The target is an HTH cro/C1-type domain-containing protein.

Target sequence: MLNNLEEVRKEKNVSLVDMADLLGVKYQTVREKISGDSDFKFGEALAIQETFFPEYEIKFLFTRKKEEVNQ

Starting nanobody (VHH) binder, numbered sequentially along the chain: EVQLVESGGGLVQPGGSLTLSCAASGFTLGDYDVAWYRQAPGKKRELVAGIGSSGTTAYMDSVKGRFTISRDNAKNSVYLQMNSLRAEDTAVYYCATDYDDDSSGYDRFDFDLWGQGTLVTVSS

In silico complex, binder last:
Amino acid sequence: MLNNLEEVRKEKNVSLVDMADLLGVKYQTVREKISGDSDFKFGEALAIQETFFPEYEIKFLFTRKKEEVNQ
Amino acid sequence: EVQLVESGGGLVQPGGSLTLSCAASGFTLGDYDVAWYRQAPGKKRELVAGIGSSGTTAYMDSVKGRFTISRDNAKNSVYLQMNSLRAEDTAVYYCATDYDDDSSGYDRFDFDLWGQGTLVTVSS
């Protein structure tokens, strides 16, 4: 689960459909990439960060391993 | 042969500048997303900057405003301009791309093609 991406997108009111439209994929594909069933490619992560979350680090948004210490 | 080669590393004083180059052989780099990573002794390799095939860029916060990633497709190369260098920027710098879609990368972005690295030392 990309917990940081989910937290930030909800705060900024960016829907999974908005992200799917940007990437040219189905909503379900975005949901699977967020849940960890598949991964975003680096170019997809760049596009999402530039378009919706330019004030956040791409590393912060797209990390899955042990959460950065940010509780 | 398919490869990436970094160059431009060296010894520089704090506040100085260096330009790193990432030259590709055997394929057209402009079709690929490229990232610069760095690894200091005893630390994990970390993403520094990235550039997409469409020209989109991203930077880690500690280098934003000091480093600029750019692409020159005519030279089949990506560059990292590093200004206002600090001691903590000392590391081996690597460029990477996802050349083969079915390979696992070092981190979650699945990069499979890496250069050998170029050393940057920032010391007074």

All structures and binding outcomes described here are in silico predictions rather than measurements.

The first round introduces Y59P in the binder's CDR2, and the prediction, in short, is no real change in binding. The tyrosine only grazes target E57, and the proline makes no lasting contact. The pose shifts, bringing binder M60 against target I58 and separating the like charges of binder R108 and target R64, but with no evident net benefit. The starting design remains the baseline.

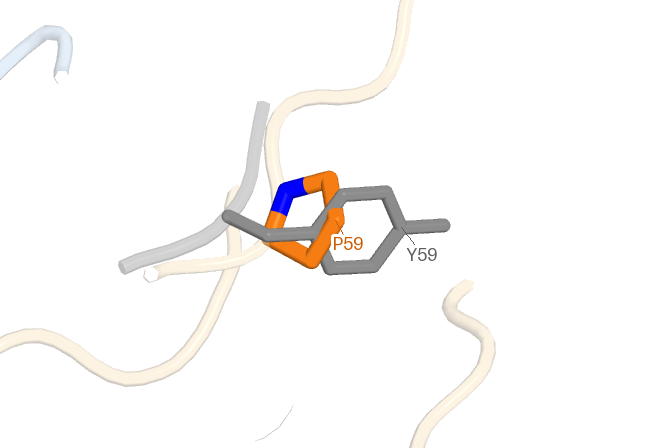
The Y59P site, with the old side chain in gray and the new in orange; target residues, blue in close-ups, are too distant to be drawn here. Throughout, dashed lines are the polar contacts of just the one model drawn; only those that persist from model to model count as bonds in the text.

With F111L in CDR3, the binder is expected to underperform the baseline. F111 rests against target F42, whereas the leucine variant cannot be placed reliably on the target. Leucine is also hydrophobic, so the loss suggests that the size or flat face of the aromatic ring matters.

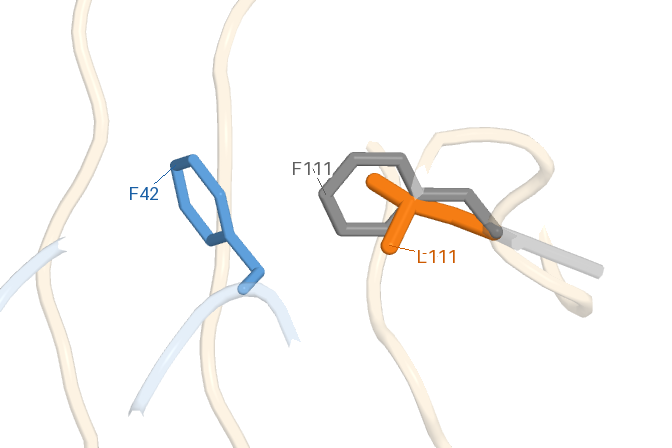
F111L beside target F42, with the variant laid onto the earlier design's pose.

Under G50Y in CDR2, predicted affinity for the target goes down. The glycine lies just within reach of target F42 and L46, and the variant has no well-defined binding mode. A tyrosine ring probably needs more room than this close approach allows.

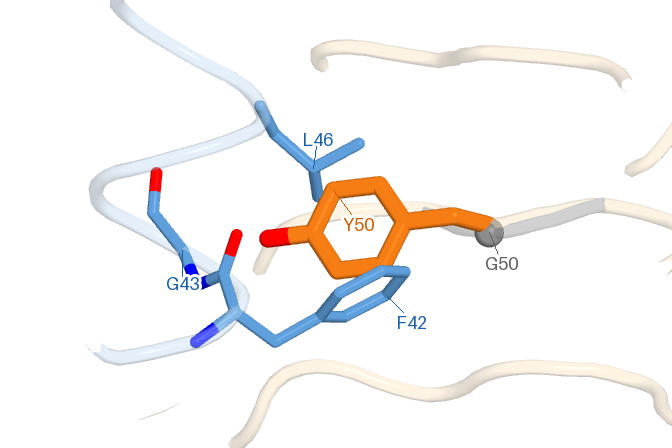
G50Y with target F42, G43 and L46, the variant superimposed on the earlier design's pose.

For D33H in CDR1, the short version is likely worse binding. D33 forms a hydrogen bond to the backbone of target G43, and with histidine the docking becomes uncertain. A carboxylate is a good acceptor for a backbone amide, and the bulkier imidazole may be unable to reproduce its geometry.

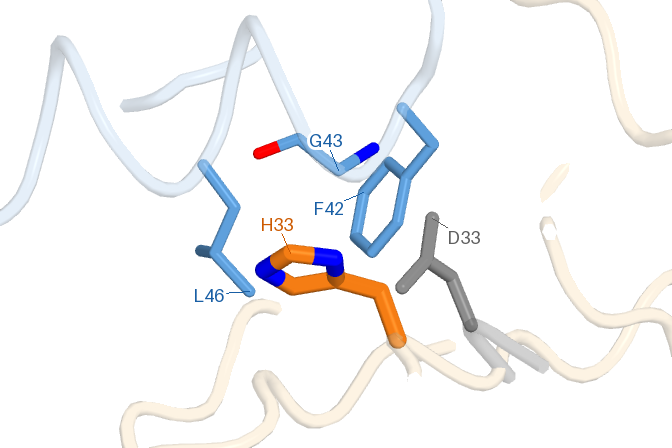
D33H with target F42, G43 and L46.

The fifth round tests F111K, which is predicted to leave the binder weaker than the baseline. The contact between the binder's ring and target F42 gives way to a complex too uncertain to interpret. Burying a charge against phenylalanine would be costly, but since uncharged leucine also falls short, loss of the ring is the simpler inference.

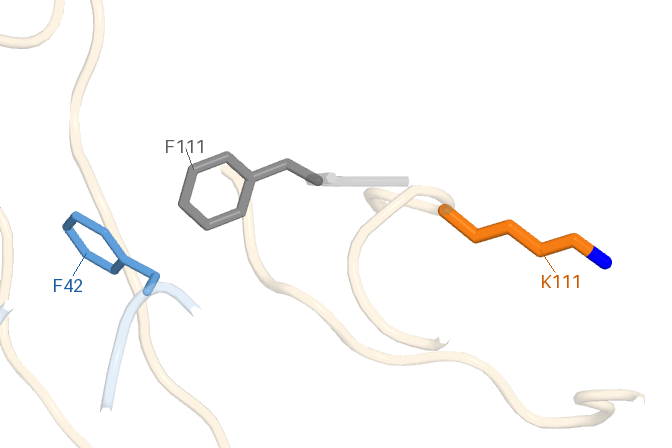
F111K beside target F42, with the variant overlaid on the earlier design's pose.

Under F109L in CDR3, modelled affinity falls. F109 sits against target F42, A45 and F62, while the leucine variant finds no dependable pose. This largely aromatic patch seems to be better covered by a broad ring than by a smaller, branched side chain.

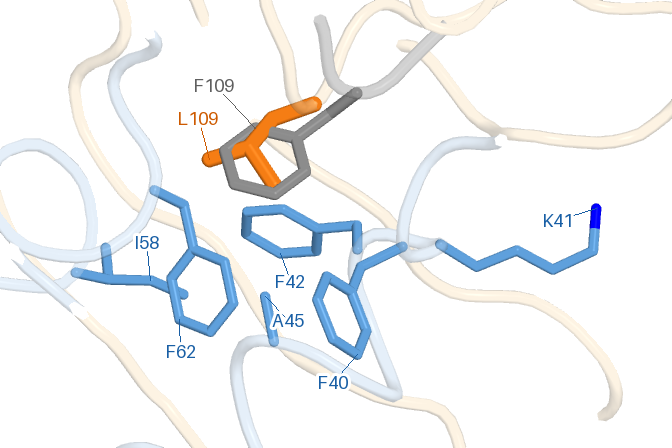
F109L among target F40, K41, F42, A45, I58 and F62.

The computed verdict on I51F in CDR2 is weaker binding. I51 has only marginal contact with target F42 and L46, and the variant's placement is unresolved, so the contacts do not explain the result. The larger residue may disturb the binder's own packing beneath the loop.

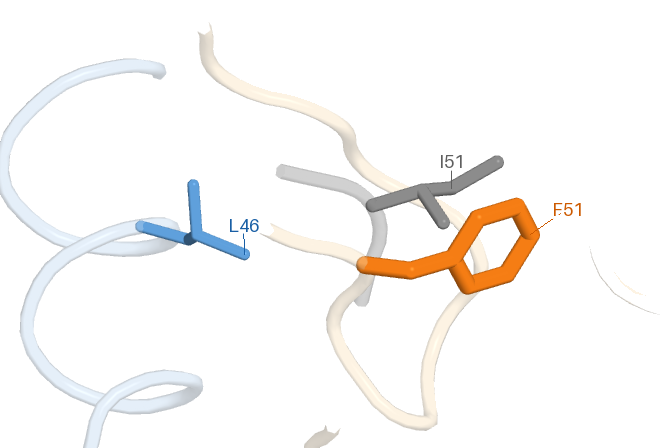
I51F near target L46.

As long as it carries V34N in CDR1, the binder is expected to trail the baseline. V34 merely brushes target F42, and no trustworthy complex emerges with asparagine. This position usually faces the core of a nanobody, so a polar side chain might unsettle the neighbouring binder residues D33 and A35, both of which meet the target.

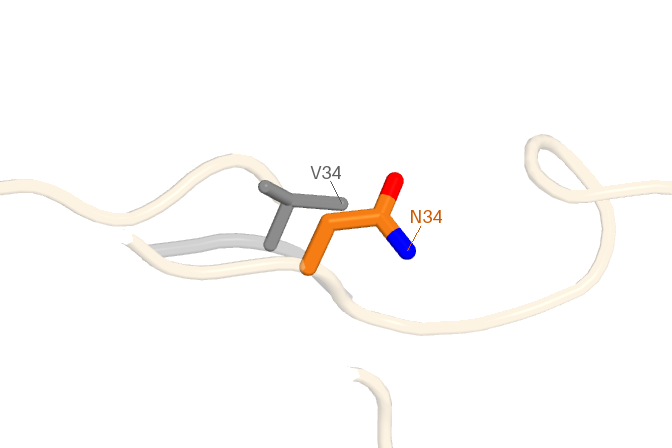
The V34N site, with no target residue near enough to be drawn.

With A58F in CDR2, predicted affinity declines. The alanine's methyl group fits against target I58, but the phenylalanine variant has no clear bound orientation. Although a ring suits the hydrophobic character of this surface, it is plausibly too large for the space.

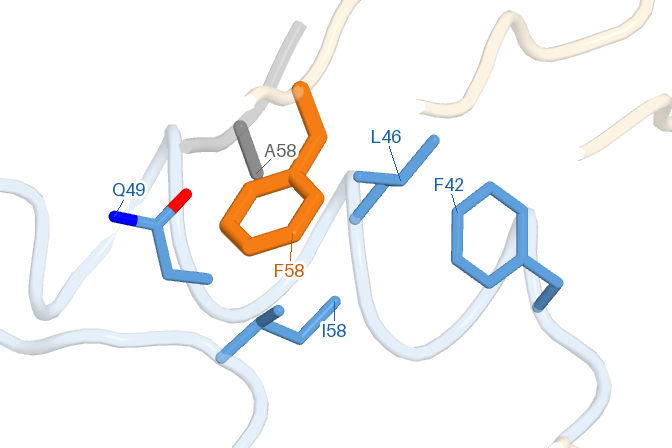
A58F with target F42, L46, Q49 and I58.

The tenth round brings A35M in CDR1 and, in brief, likely poorer binding. A35 lies against target F42, and methionine leaves the pose in doubt. Binder F109 and F111 gather around the same target ring, which may leave little room for a long side chain. None of the mutations so far is carried forward.

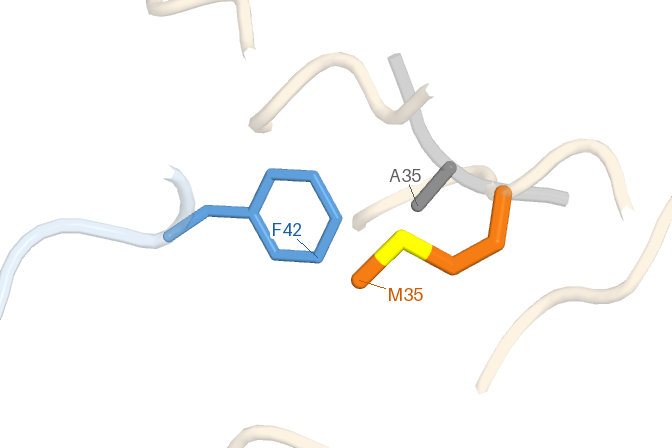
A35M beside target F42.

With T56S in CDR2, the binder is predicted to outbind the baseline. The threonine lies against target L46 and E50 and hydrogen-bonds to E50. Serine keeps the L46 contact and the hydrogen bond while giving up the packing against E50. The pose also shifts, so that binder T57 gains a backbone hydrogen bond with target E50, and binder framework residue K64 bonds to the backbone of target P54. Removing a methyl group while keeping the hydroxyl may let this edge of the binder settle more favorably. The T56S variant becomes the baseline.

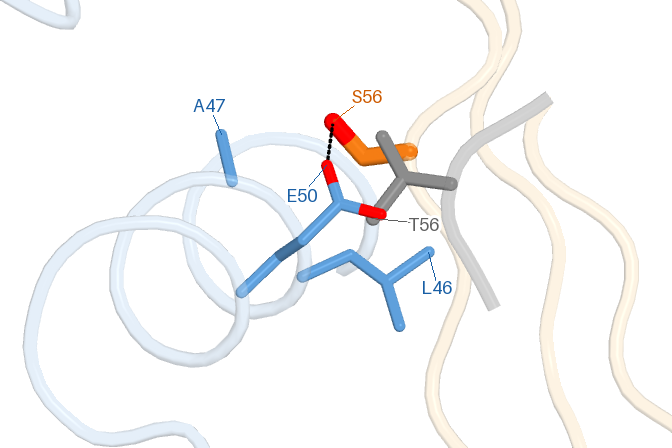
T56S with target L46, A47 and E50.

Under D107T in CDR3, computed affinity rises above that of the new baseline. The aspartate only skims target F62 and R64, whereas threonine rests against target D39 and forms a hydrogen bond to target R64. A neutral, polar side chain can presumably approach the acidic D39 without the repulsion a carboxylate would meet. D107T is retained alongside T56S.

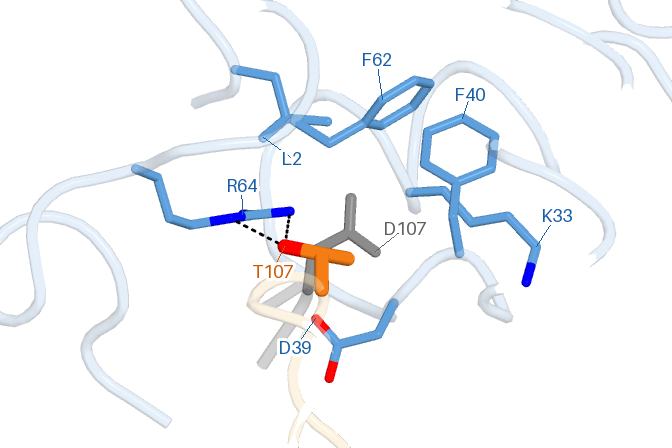
D107T with target L2, K33, D39, F40, F62 and R64.

For G52M in CDR2, the prediction comes down to far worse binding. G52 makes glancing contact with target G43 and L46, and the methionine variant cannot be docked with any certainty. As at binder position 50, the absence of a side chain appears to let CDR2 lie close to the target helix. The glycine stays.

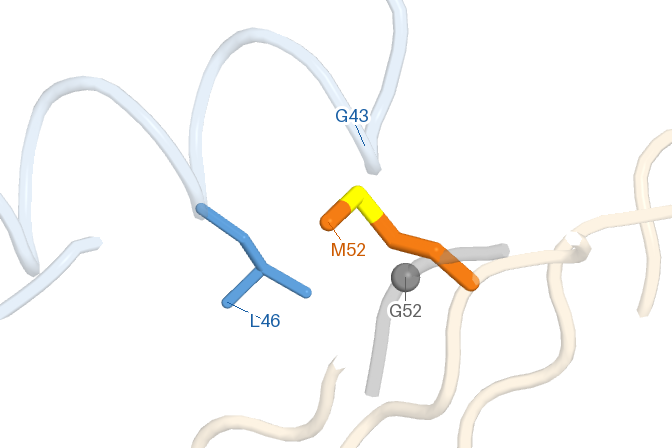
G52M beside target G43 and L46.

Once A58L is included, the binder is expected to fall far short of the baseline. Leucine preserves the alanine's contact with target I58 and also reaches target L46. However, binder D61 loses its backbone hydrogen bond and its packing with target E57, and binder K64 loses its bond to the backbone of target P54. The added bulk seems to lever the adjacent framework away, consistent with the result for phenylalanine. A new local contact can thus come at the expense of others nearby, and alanine is kept.

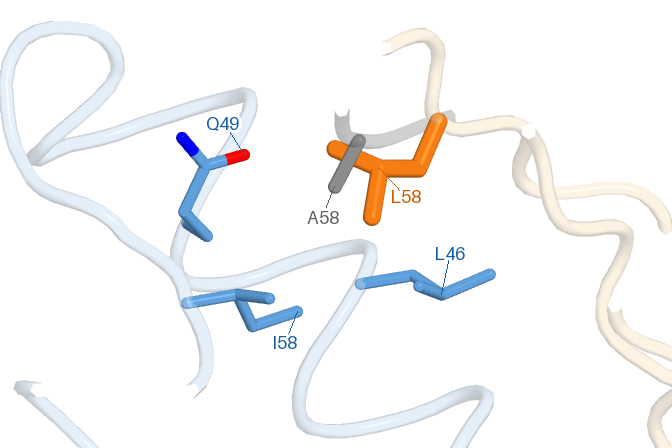
A58L with target L46, Q49 and I58.

Under R108V in CDR3, predicted affinity goes up. In the baseline, the arginine has only a faint contact with target R64, which carries the same charge. Valine instead nestles against target F40, F42 and F62. Binder F109 gains a contact with target K59 and loses the one with target A45, while the salt bridge between binder D101 and target K41 disappears. Covering the aromatic patch with a compact hydrophobic residue apparently outweighs these losses. R108V joins the baseline.

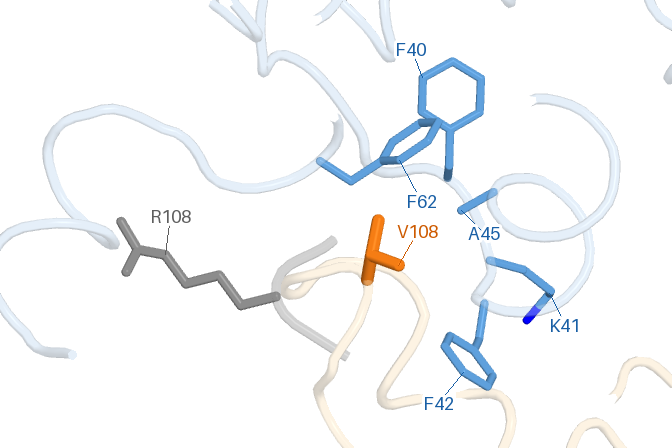
R108V with target F40, K41, F42, A45 and F62, the old binder laid onto the new pose.

The outlook for D33Q in CDR1, put briefly, is much weaker predicted binding. In this baseline, D33 lies against target F42 and G43 and hydrogen-bonds to the G43 backbone, whereas glutamine yields no credible bound arrangement. Together with the histidine result, this suggests that polarity alone is insufficient and that aspartate's short reach, its charge or both are needed. The mutation is not kept.

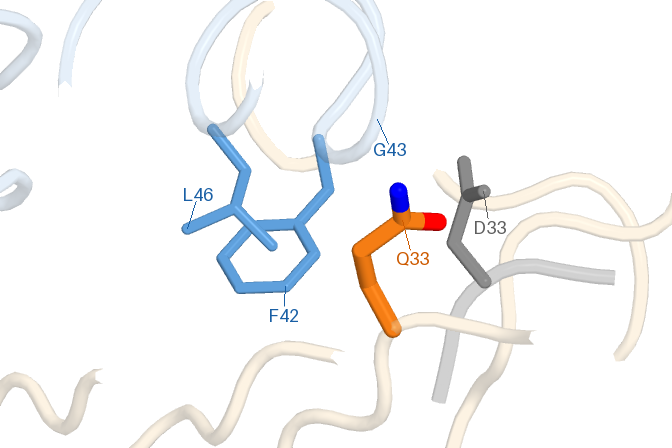
D33Q with target F42, G43 and L46.

The best design overall combines T56S, D107T and R108V. It is predicted to bind far better than the starting nanobody, and its interface is modelled with confidence.

Final sequence: EVQLVESGGGLVQPGGSLTLSCAASGFTLGDYDVAWYRQAPGKKRELVAGIGSSGSTAYMDSVKGRFTISRDNAKNSVYLQMNSLRAEDTAVYYCATDYDDDSSGYTVFDFDLWGQGTLVTVSS

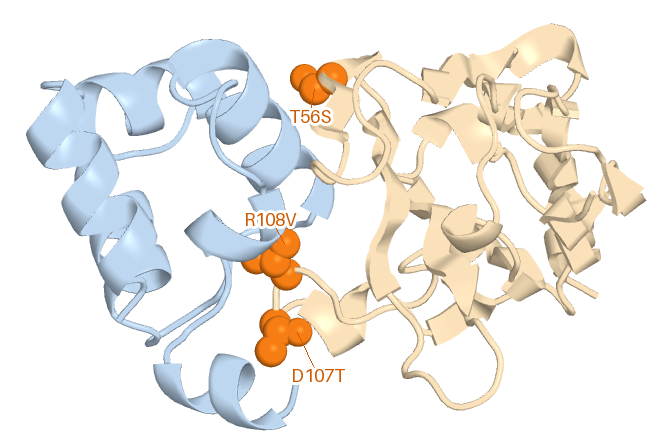
The whole final complex, with the target in pale blue, the binder in pale orange and the side chains changed by T56S, D107T and R108V as orange spheres.

The predictions favor a binder that covers the target's hydrophobic patch around F42 with side chains of closely matched size. On the binder, this means aromatic rings at 109 and 111, a compact hydrophobic residue such as valine at 108, and a small alanine at 35. Beside this cluster, binder D33 supplies a hydrogen bond to the backbone of target G43. Threonine is preferred to aspartate at binder position 107, although its contacts are not evident in the final complex. The starting salt bridges to target K41 are not evident there either, which suggests that they matter less than the hydrophobic packing.

Along the target helix bearing L46 and E50, and at nearby target I58, the predictions favor small binder residues: glycine at 50 and 52, serine at 56 and alanine at 58. These appear to allow binder T57, D61 and K64 to form hydrogen bonds with target E50, E57 and P54, respectively. The changes to avoid in the binder are added bulk at 35, 50, 51, 52 or 58, loss of the ring at 109 or 111, a polar residue such as asparagine at 34, and replacement of the aspartate at 33.